# Replacements in an antibody Fv designed against a STAS domain

The target is a STAS domain-containing protein from Bacteroidales.

Target sequence: MDNQFTVQQDGNMLSIVLGEQLTTNNAPALMEELNQYKGKGIEKVVFDATKLAYIASSGIRTIIFAKQKLGGNPVIEFVNCGADIRSVFEMTGLQNYISFVSK

Starting Fv, numbered sequentially along each chain: VH: QVQLQESGPGLVKPSETLSLTCTVSGGYDDDVIDSWIRQPPGKGLEWIGYILVGELPVYNPSLKSRVTISVDTAKNQFSLNLNSVTAADTAVYYCARTQIIMDAYHRPVKVTDVWGQGTPVTVSS VL: DIVMTQSPLSLPVTPGEPASMSCRSSQSPLFGGDFSPVDWYLQKPGQSPQLLIYLAGQRASGVSDRFSGSGSGTNFTLKISRVEAEDVGVYYCMQFRQTPQTFGPGTKVDIK

Here is the predicted structure of the unmutated complex.
Amino acid sequence: MDNQFTVQQDGNMLSIVLGEQLTTNNAPALMEELNQYKGKGIEKVVFDATKLAYIASSGIRTIIFAKQKLGGNPVIEFVNCGADIRSVFEMTGLQNYISFVSK
Amino acid sequence: QVQLQESGPGLVKPSETLSLTCTVSGGYDDDVIDSWIRQPPGKGLEWIGYILVGELPVYNPSLKSRVTISVDTAKNQFSLNLNSVTAADTAVYYCARTQIIMDAYHRPVKVTDVWGQGTPVTVSS
Amino acid sequence: DIVMTQSPLSLPVTPGEPASMSCRSSQSPLFGGDFSPVDWYLQKPGQSPQLLIYLAGQRASGVSDRFSGSGSGTNFTLKISRVEAEDVGVYYCMQFRQTPQTFGPGTKVDIK
Repeated sequence: MDNQFTVQQDGNMLSIVLGEQLTTNNAPALMEELNQYKGKGIEKVVFDATKLAYIASSGIRTIIFAKQKLGGNPVIEFVNCGADIRSVFEMTGLQNYISFVSK
Repeated sequence: QVQLQESGPGLVKPSETLSLTCTVSGGYDDDVIDSWIRQPPGKGLEWIGYILVGELPVYNPSLKSRVTISVDTAKNQFSLNLNSVTAADTAVYYCARTQIIMDAYHRPVKVTDVWGQGTPVTVSS
Repeated sequence: DIVMTQSPLSLPVTPGEPASMSCRSSQSPLFGGDFSPVDWYLQKPGQSPQLLIYLAGQRASGVSDRFSGSGSGTNFTLKISRVEAEDVGVYYCMQFRQTPQTFGPGTKVDIK
């Protein structure tokens, strides 16, 4: 199962490309990397979820960290998010904090 | 084993703020979802909202403009504030613990198996 | 919002006999084809609600095998194979497919 991710900054935006999973296997590492961007004027975080097939509570915690702890109350965007992942957000209410985009 | 206990005033005047605290026995864990639910006298249950992993509140839209849920991890507590109360807010208020897990097929399961004893609140002049 | 309804609202029972009650959602809460995000709670007189059944059919820890749940789509059933006096109270179904989570109005079970 692909658990790789990349993080790139483009001005006030973070671009995160996710693999097939965001779980206990990789979410702590992503959160640690995101922590380095606290206070750096991030206004938008884009998760490319094209490959994302499943997300656990640790992955949900990582998204919440991006929303609440980076500072600046950034817009959280999910690109190409599949229906099953959207349903997890709907069940938790997290979709109220997320914008979904198709490319 | 985790136990929850509500505390706060039993009588609140109309237009004031209802403030309740839920104390968690056995420590606060950031991996859980802590909820507030209420029950008007002789009526059913209404979900007020919860706080996802101690950080991000999600509120019932019917109450969203008046409600705040927050966490104090140092005290093992989470709180409910409900502004501008009316007689319609008279109820027994429960705190509860919810856990979200995913099975191998990415199906989320929410299990709310720990409830406080409930605290009655009356809104009266 | 998903509206949950329950039938009957009042269910007089005789100890030792079976009991059955139903719950209906205003739209399908299905997730993943075979997943029903519907729970059942019992609130005994003077007590907090307690979880009986989750995922429409799974008994919570410590719950008697006299209780069973079934259903999918928009229709859900809770059965008690042999009613005992301790089963008196109000039974609520609840959906968690989406927020706001919503409860049915309850089925009040009383000894006849």

All structures and effects on binding are computed, and none has been tested experimentally.

## VH Y50->N + VH P57->A

Relative to the starting design, the first reference, VH Y50->N + VH P57->A is predicted to be tolerated but is not retained. In CDR-H2, the shorter N50 loses the tyrosine's packing and hydrogen bond at target T92. A57 preserves the hydrogen bond to target Y97, which uses the binder's backbone and so needs no proline.

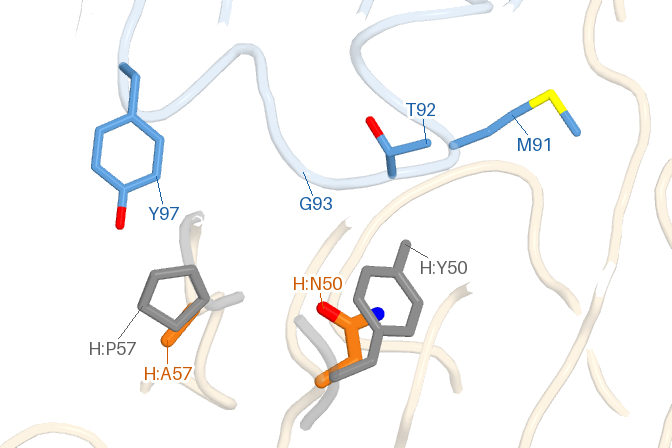
VH Y50->N + VH P57->A near target T92 and Y97, with old side chains gray, new ones orange and target residues blue. Dashes in these pictures mark polar contacts in a single prediction; a bond that most other predictions lack is treated as absent in the text.

## VL F96->S + VL T99->V

Predicted affinity is essentially unchanged by VL F96->S + VL T99->V, and the reference stands. These CDR-L3 replacements loosen the packing of F96 on target M91 and of T99 on target G93. New contacts, including VH V109 with target M91, may compensate.

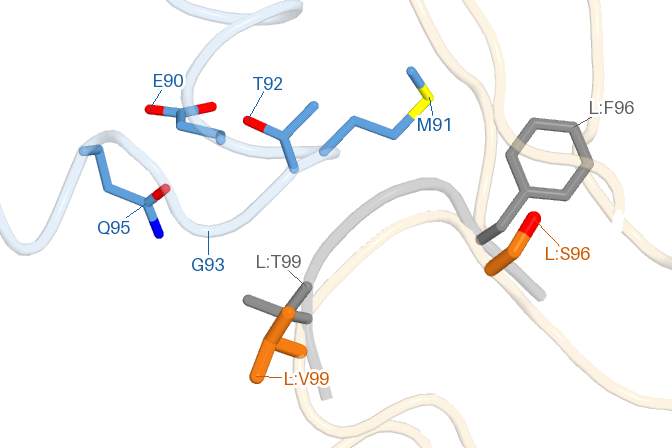
VL F96->S + VL T99->V near target M91, T92 and G93.

## VH P108->Q + VL R97->G

VH P108->Q + VL R97->G is expected to reduce affinity sharply. In the reference, P108 of CDR-H3 rests against target M91, while VL R97 forms a hydrogen bond with target S87 and a salt bridge with target E90. Glycine can supply neither bond, but the variant cannot be placed reliably, so the cause is uncertain.

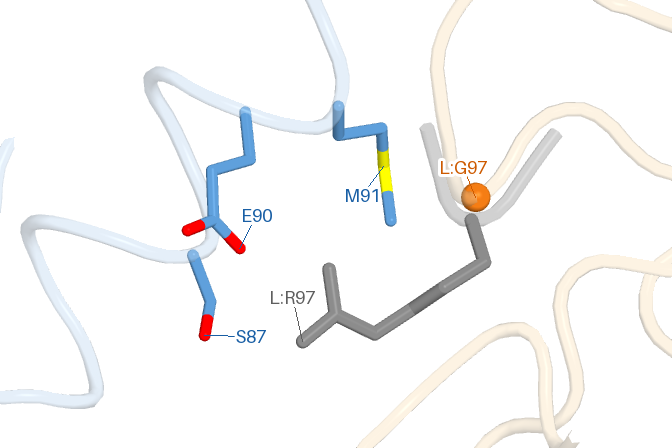
VL R97->G, superimposed on the reference pose, with target S87, E90 and M91.

## VH L52->G + VL T99->P

The calculation strongly disfavors VH L52->G + VL T99->P and finds no dependable binding orientation. Glycine removes the CDR-H2 side chain that lay against target I64 and T92, and proline constrains the backbone beside target G93. Either could be responsible.

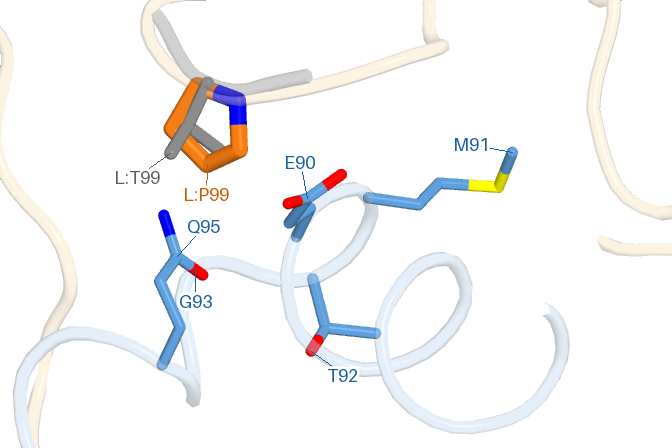
VL T99->P, overlaid on the reference pose, near target T92 and G93.

## VH D31->H + VH H106->I

VH D31->H + VH H106->I is predicted to be severely damaging. The pair removes the CDR-H1 carboxylate that bridges to target R61 and the CDR-H3 ring that meets target Y54. The lost charge pairing is a plausible cause, although the modeled complex is too uncertain to confirm it.

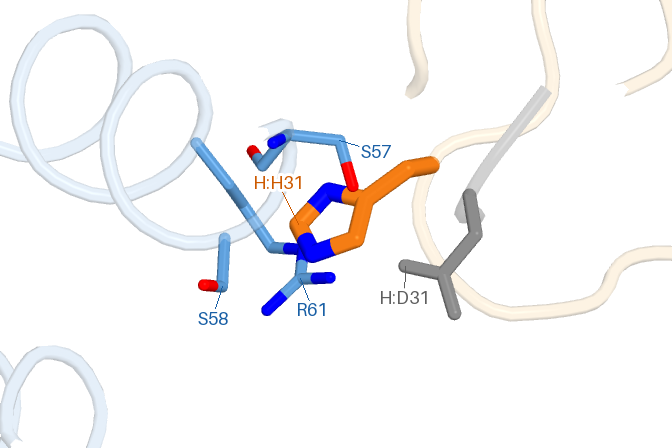
VH D31->H, placed on the reference pose, with target S57, S58 and R61.

## VH D30->N + VH E55->A

The variant VH D30->N + VH E55->A is predicted to bind more tightly and becomes the reference. Position 30 has no persistent target contact before or after. A55 gives up the glutamate's salt bridge to target K69 and contact with target I64, but packs against target Q68 and keeps the backbone hydrogen bond to it. VL P37 also reaches target M91. These contacts do not clearly explain the gain.

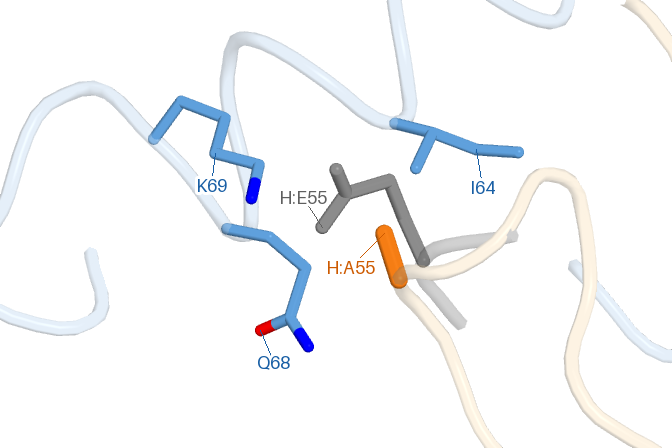
VH E55->A near target I64, Q68 and K69.

## VH V53->N + VL G32->S

Predicted affinity increases with VH V53->N + VL G32->S, and both replacements are carried forward. V53 lay against target R61 and I64, whereas N53 retains only I64. In CDR-L1, S32 just grazes target D84. Polar groups may suit positions near these charged residues, but no new hydrogen bond accounts for the result.

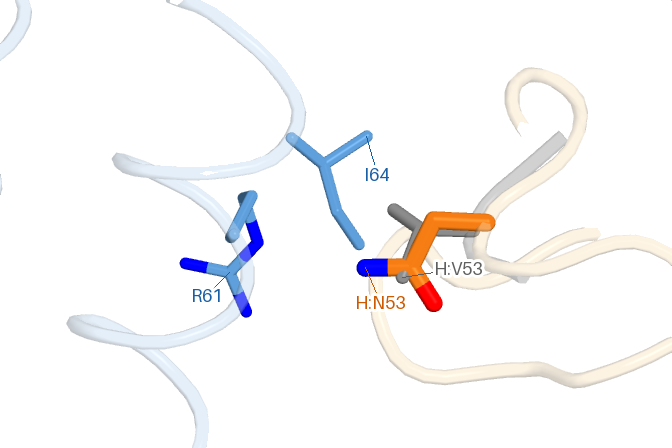
VH V53->N beside target R61 and I64.

## VH V32->I + VH V58->E

VH V32->I + VH V58->E is expected to reduce affinity greatly. VH position 32 makes no lasting contact in either form. V58 sat against target G93, while the longer, charged E58 hydrogen-bonds to target Y97. The Fv shifts, losing the VH Y50 bond to target T92 and the packing of VL F31 and F96 on target S87 and M91. The new contacts apparently do not offset this displacement.

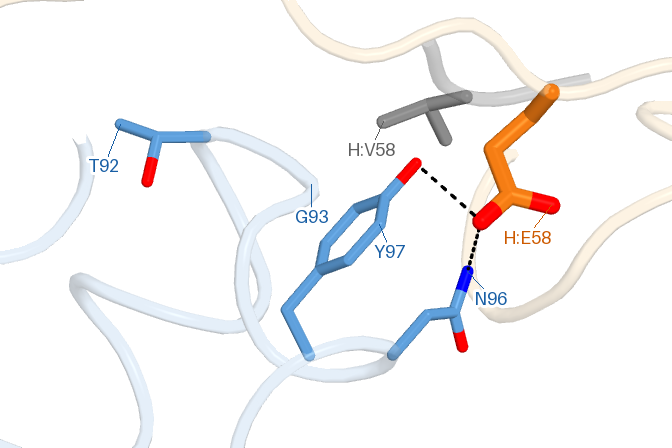
VH V58->E near target G93 and Y97.

## VH A55->L + VL Q98->H

The calculation disfavors VH A55->L + VL Q98->H. Leucine extends the alanine's contact with target Q68 to I64 and K69, while VL position 98 remains marginal, near target E90. The contacts offer no clear explanation, and added packing evidently does not ensure a better prediction.

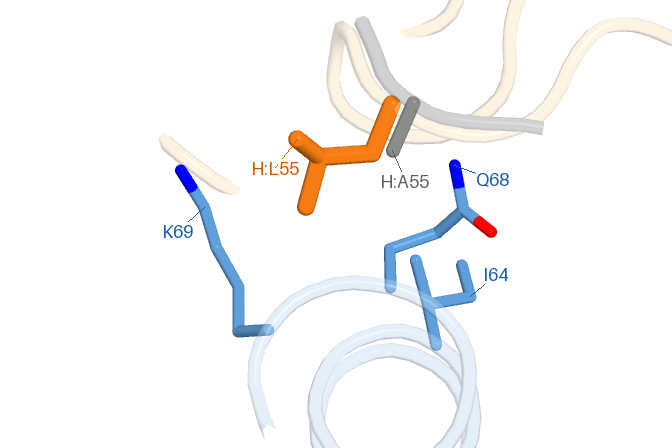
VH A55->L with target I64, Q68 and K69.

## VH L52->Q + VL F31->H

With VH L52->Q + VL F31->H, predicted affinity decreases steeply and no credible complex emerges. In this reference, L52 lies against target T92 and L94, and F31 against target S87. Both replacements increase polarity, which may weaken this packing.

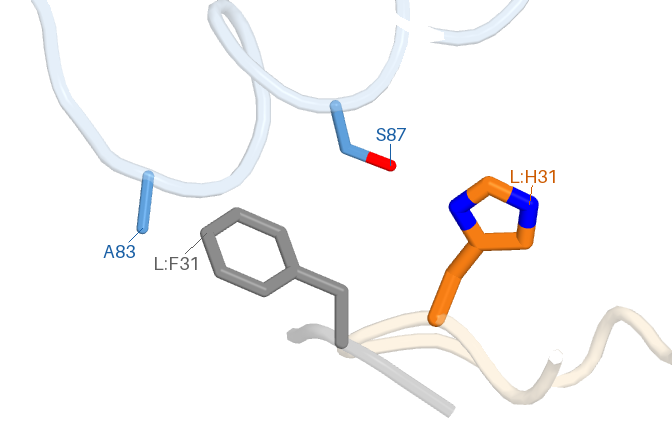
VL F31->H, superimposed on the reference pose, near target A83 and S87.

## VH Y50->W + VH V109->I

VH Y50->W + VH V109->I is expected to enhance affinity and gives the new reference. W50 preserves both the packing on target T92 and the hydrogen bond to its backbone, while position 109 loses a faint contact with target M91. VH D31, VH P108 and VL T99 gain packing on target R61, M91 and T92, respectively. The larger indole may seat the surrounding loops better, though its contribution is not isolated.

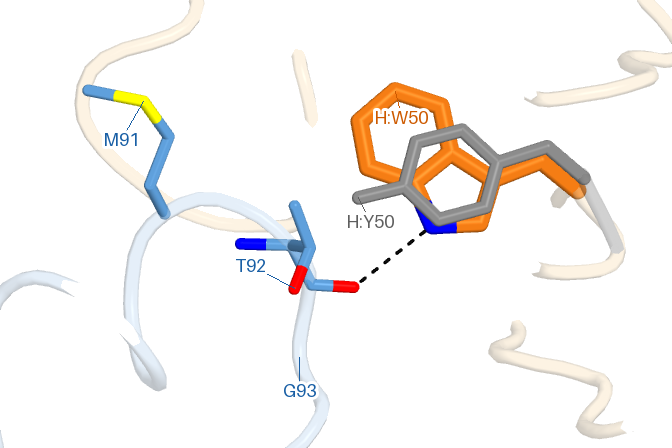
VH Y50->W near target M91, T92 and G93.

## VH L56->I + VL F96->W

VH L56->I + VL F96->W is predicted to be neutral, so the reference is kept. I56 maintains the leucine's contacts with target I64, K67 and Y97 and adds Q68, while W96 still covers target M91. Both sites appear to accept a similar hydrophobic side chain.

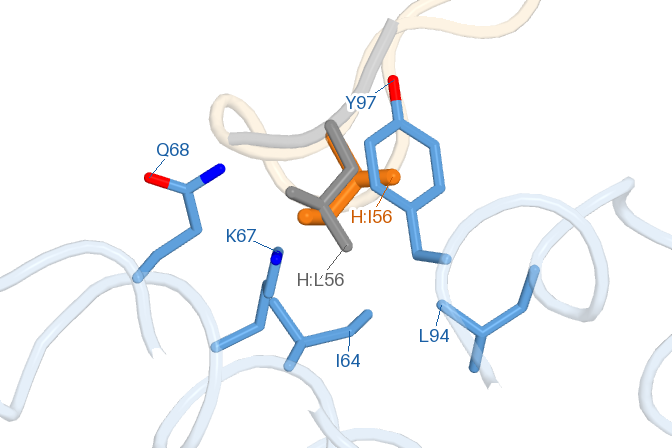
VH L56->I among target I64, K67, Q68 and Y97.

## VH A55->E + VH H106->G

The calculation is indifferent to VH A55->E + VH H106->G, which is not adopted. Glutamate restores the salt bridge to target K69. Glycine forfeits the histidine's hydrogen bond to the target I55 backbone and most of its packing on I55 and V88. The effects may cancel, or both may be small.

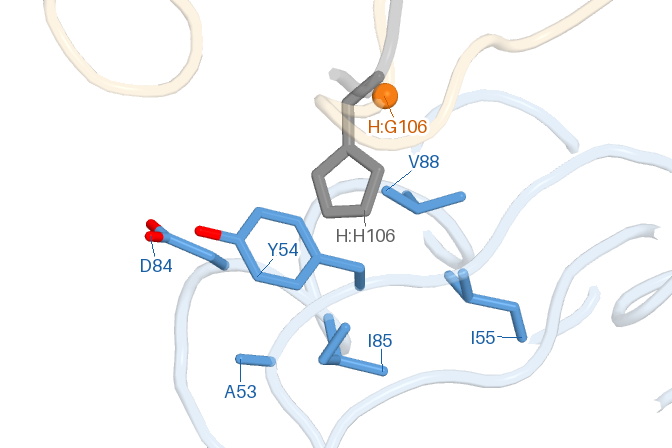
VH H106->G near target I55 and V88.

## VH N30->F + VH D103->S

Predicted affinity holds steady with VH N30->F + VH D103->S, and the reference stays. N30 now rests against target R61, a contact F30 does not keep. Position 103 only brushes target I55 and A56 in either form, suggesting that both sites are peripheral.

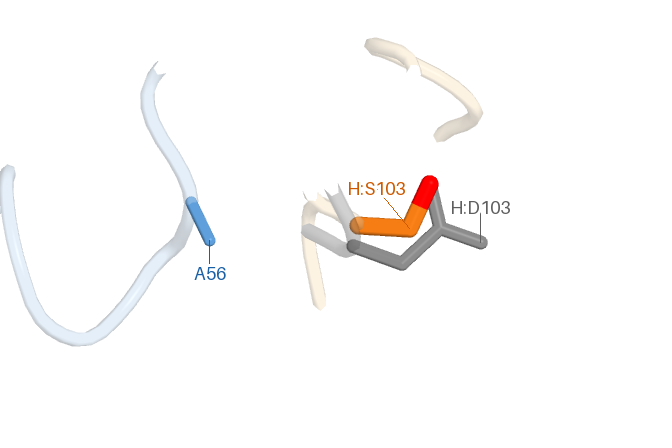
VH D103->S beside target A56.

## VH L52->G + VL F31->L

The variant VH L52->G + VL F31->L is predicted to bind much more weakly. G52 loses the packing on target T92 and L94, and neighboring VH N53 and A55 lose theirs on target I64 and Q68. Where F31 spanned target S87, V88 and M91, L31 reaches only M91. Reduced coverage by both chains probably underlies the result.

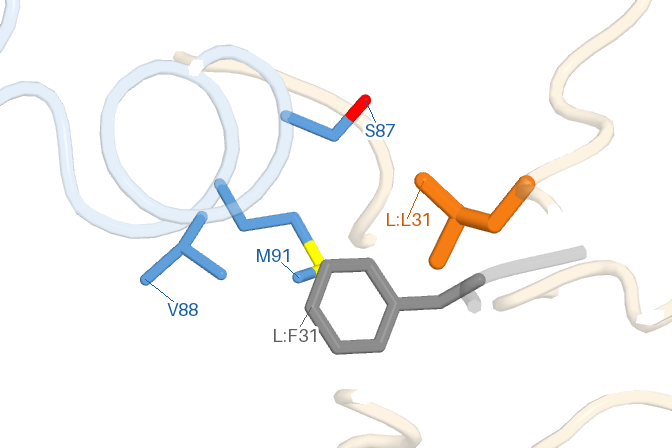
VL F31->L with target S87, V88 and M91.

## VH I101->T + VH D103->E

VH I101->T + VH D103->E is predicted to be tolerated, without displacing the reference. These CDR-H3 positions remain barely in contact with target S57 and A56, respectively, which may explain their permissiveness. VH P108 and VL P37 lose packing on target M91 at no evident cost.

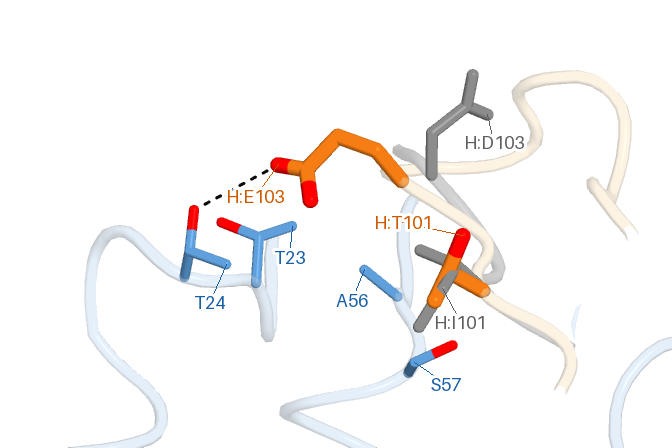
VH I101->T + VH D103->E near target A56 and S57.

## VH D31->A + VH L52->N

VH D31->A + VH L52->N is strongly disfavored by the calculation. Alanine abolishes the salt bridge to target R61. N52 still meets target L94 but exchanges packing on T92 for a hydrogen bond to its backbone. The Fv moves, and CDR-H3 loses hydrogen bonds to target I55 and S57, suggesting that one or both original residues help position it.

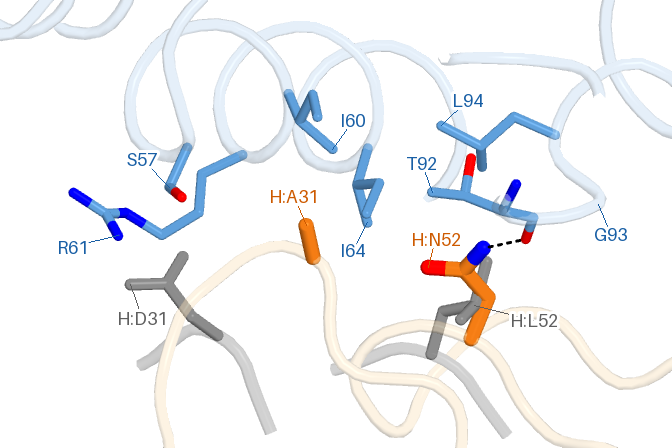
VH D31->A + VH L52->N near target R61, T92 and L94.

## VH L52->V + VL F96->L

Little change in affinity is expected from VH L52->V + VL F96->L, and the reference is retained. V52 loses target T92 but keeps L94, which VH L56 now also contacts. VL L96 only skims target M91. Unlike glycine, glutamine or asparagine, valine keeps a nonpolar side chain at position 52, which may be sufficient.

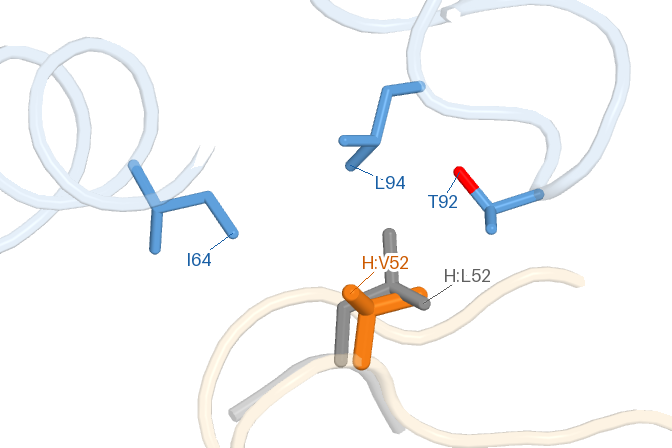
VH L52->V with target I64, T92 and L94.

## Final design and target preferences

The best design carries VH D30->N + VH Y50->W + VH V53->N + VH E55->A + VH V109->I + VL G32->S. It is predicted to bind much more tightly than the starting Fv, with a confidently modeled interface.

Final sequence: VH: QVQLQESGPGLVKPSETLSLTCTVSGGYDNDVIDSWIRQPPGKGLEWIGWILNGALPVYNPSLKSRVTISVDTAKNQFSLNLNSVTAADTAVYYCARTQIIMDAYHRPIKVTDVWGQGTPVTVSS VL: DIVMTQSPLSLPVTPGEPASMSCRSSQSPLFSGDFSPVDWYLQKPGQSPQLLIYLAGQRASGVSDRFSGSGSGTNFTLKISRVEAEDVGVYYCMQFRQTPQTFGPGTKVDIK

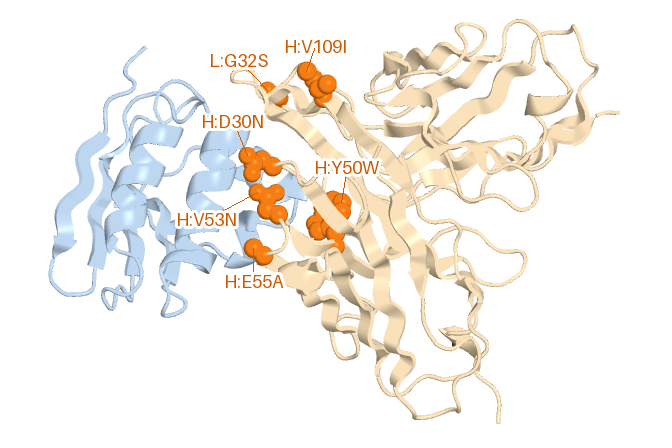
The final complex, with the target pale blue, the binder pale orange and side chains that differ from the start as orange spheres.

Because every trial changes two residues, preferences at single positions are inferences. The predictions favor a largely hydrophobic CDR-H2: tryptophan at VH 50 against target T92, leucine or valine at VH 52 against L94, leucine or isoleucine at VH 56 against I64, K67 and Y97, and valine at VH 58 against G93. Asparagine at VH 53 and alanine at VH 55 accompany predicted gains.

The favored design also pairs VH D31 with target R61 and surrounds target M91 with VL F31, VL P37, VL F96 and VH P108, although VL 96 accepts varied side chains. In CDR-H3, the VH M102 backbone hydrogen-bonds to target S57, while VH 101 and 103 appear permissive.

The predictions argue against glycine or polar amides at VH 52, loss of the VH 31 carboxylate and glutamate at VH 58. More tentatively, they disfavor leucine at VH 55, proline at VL 99 and replacing VL F31, or VH P108 together with VL R97.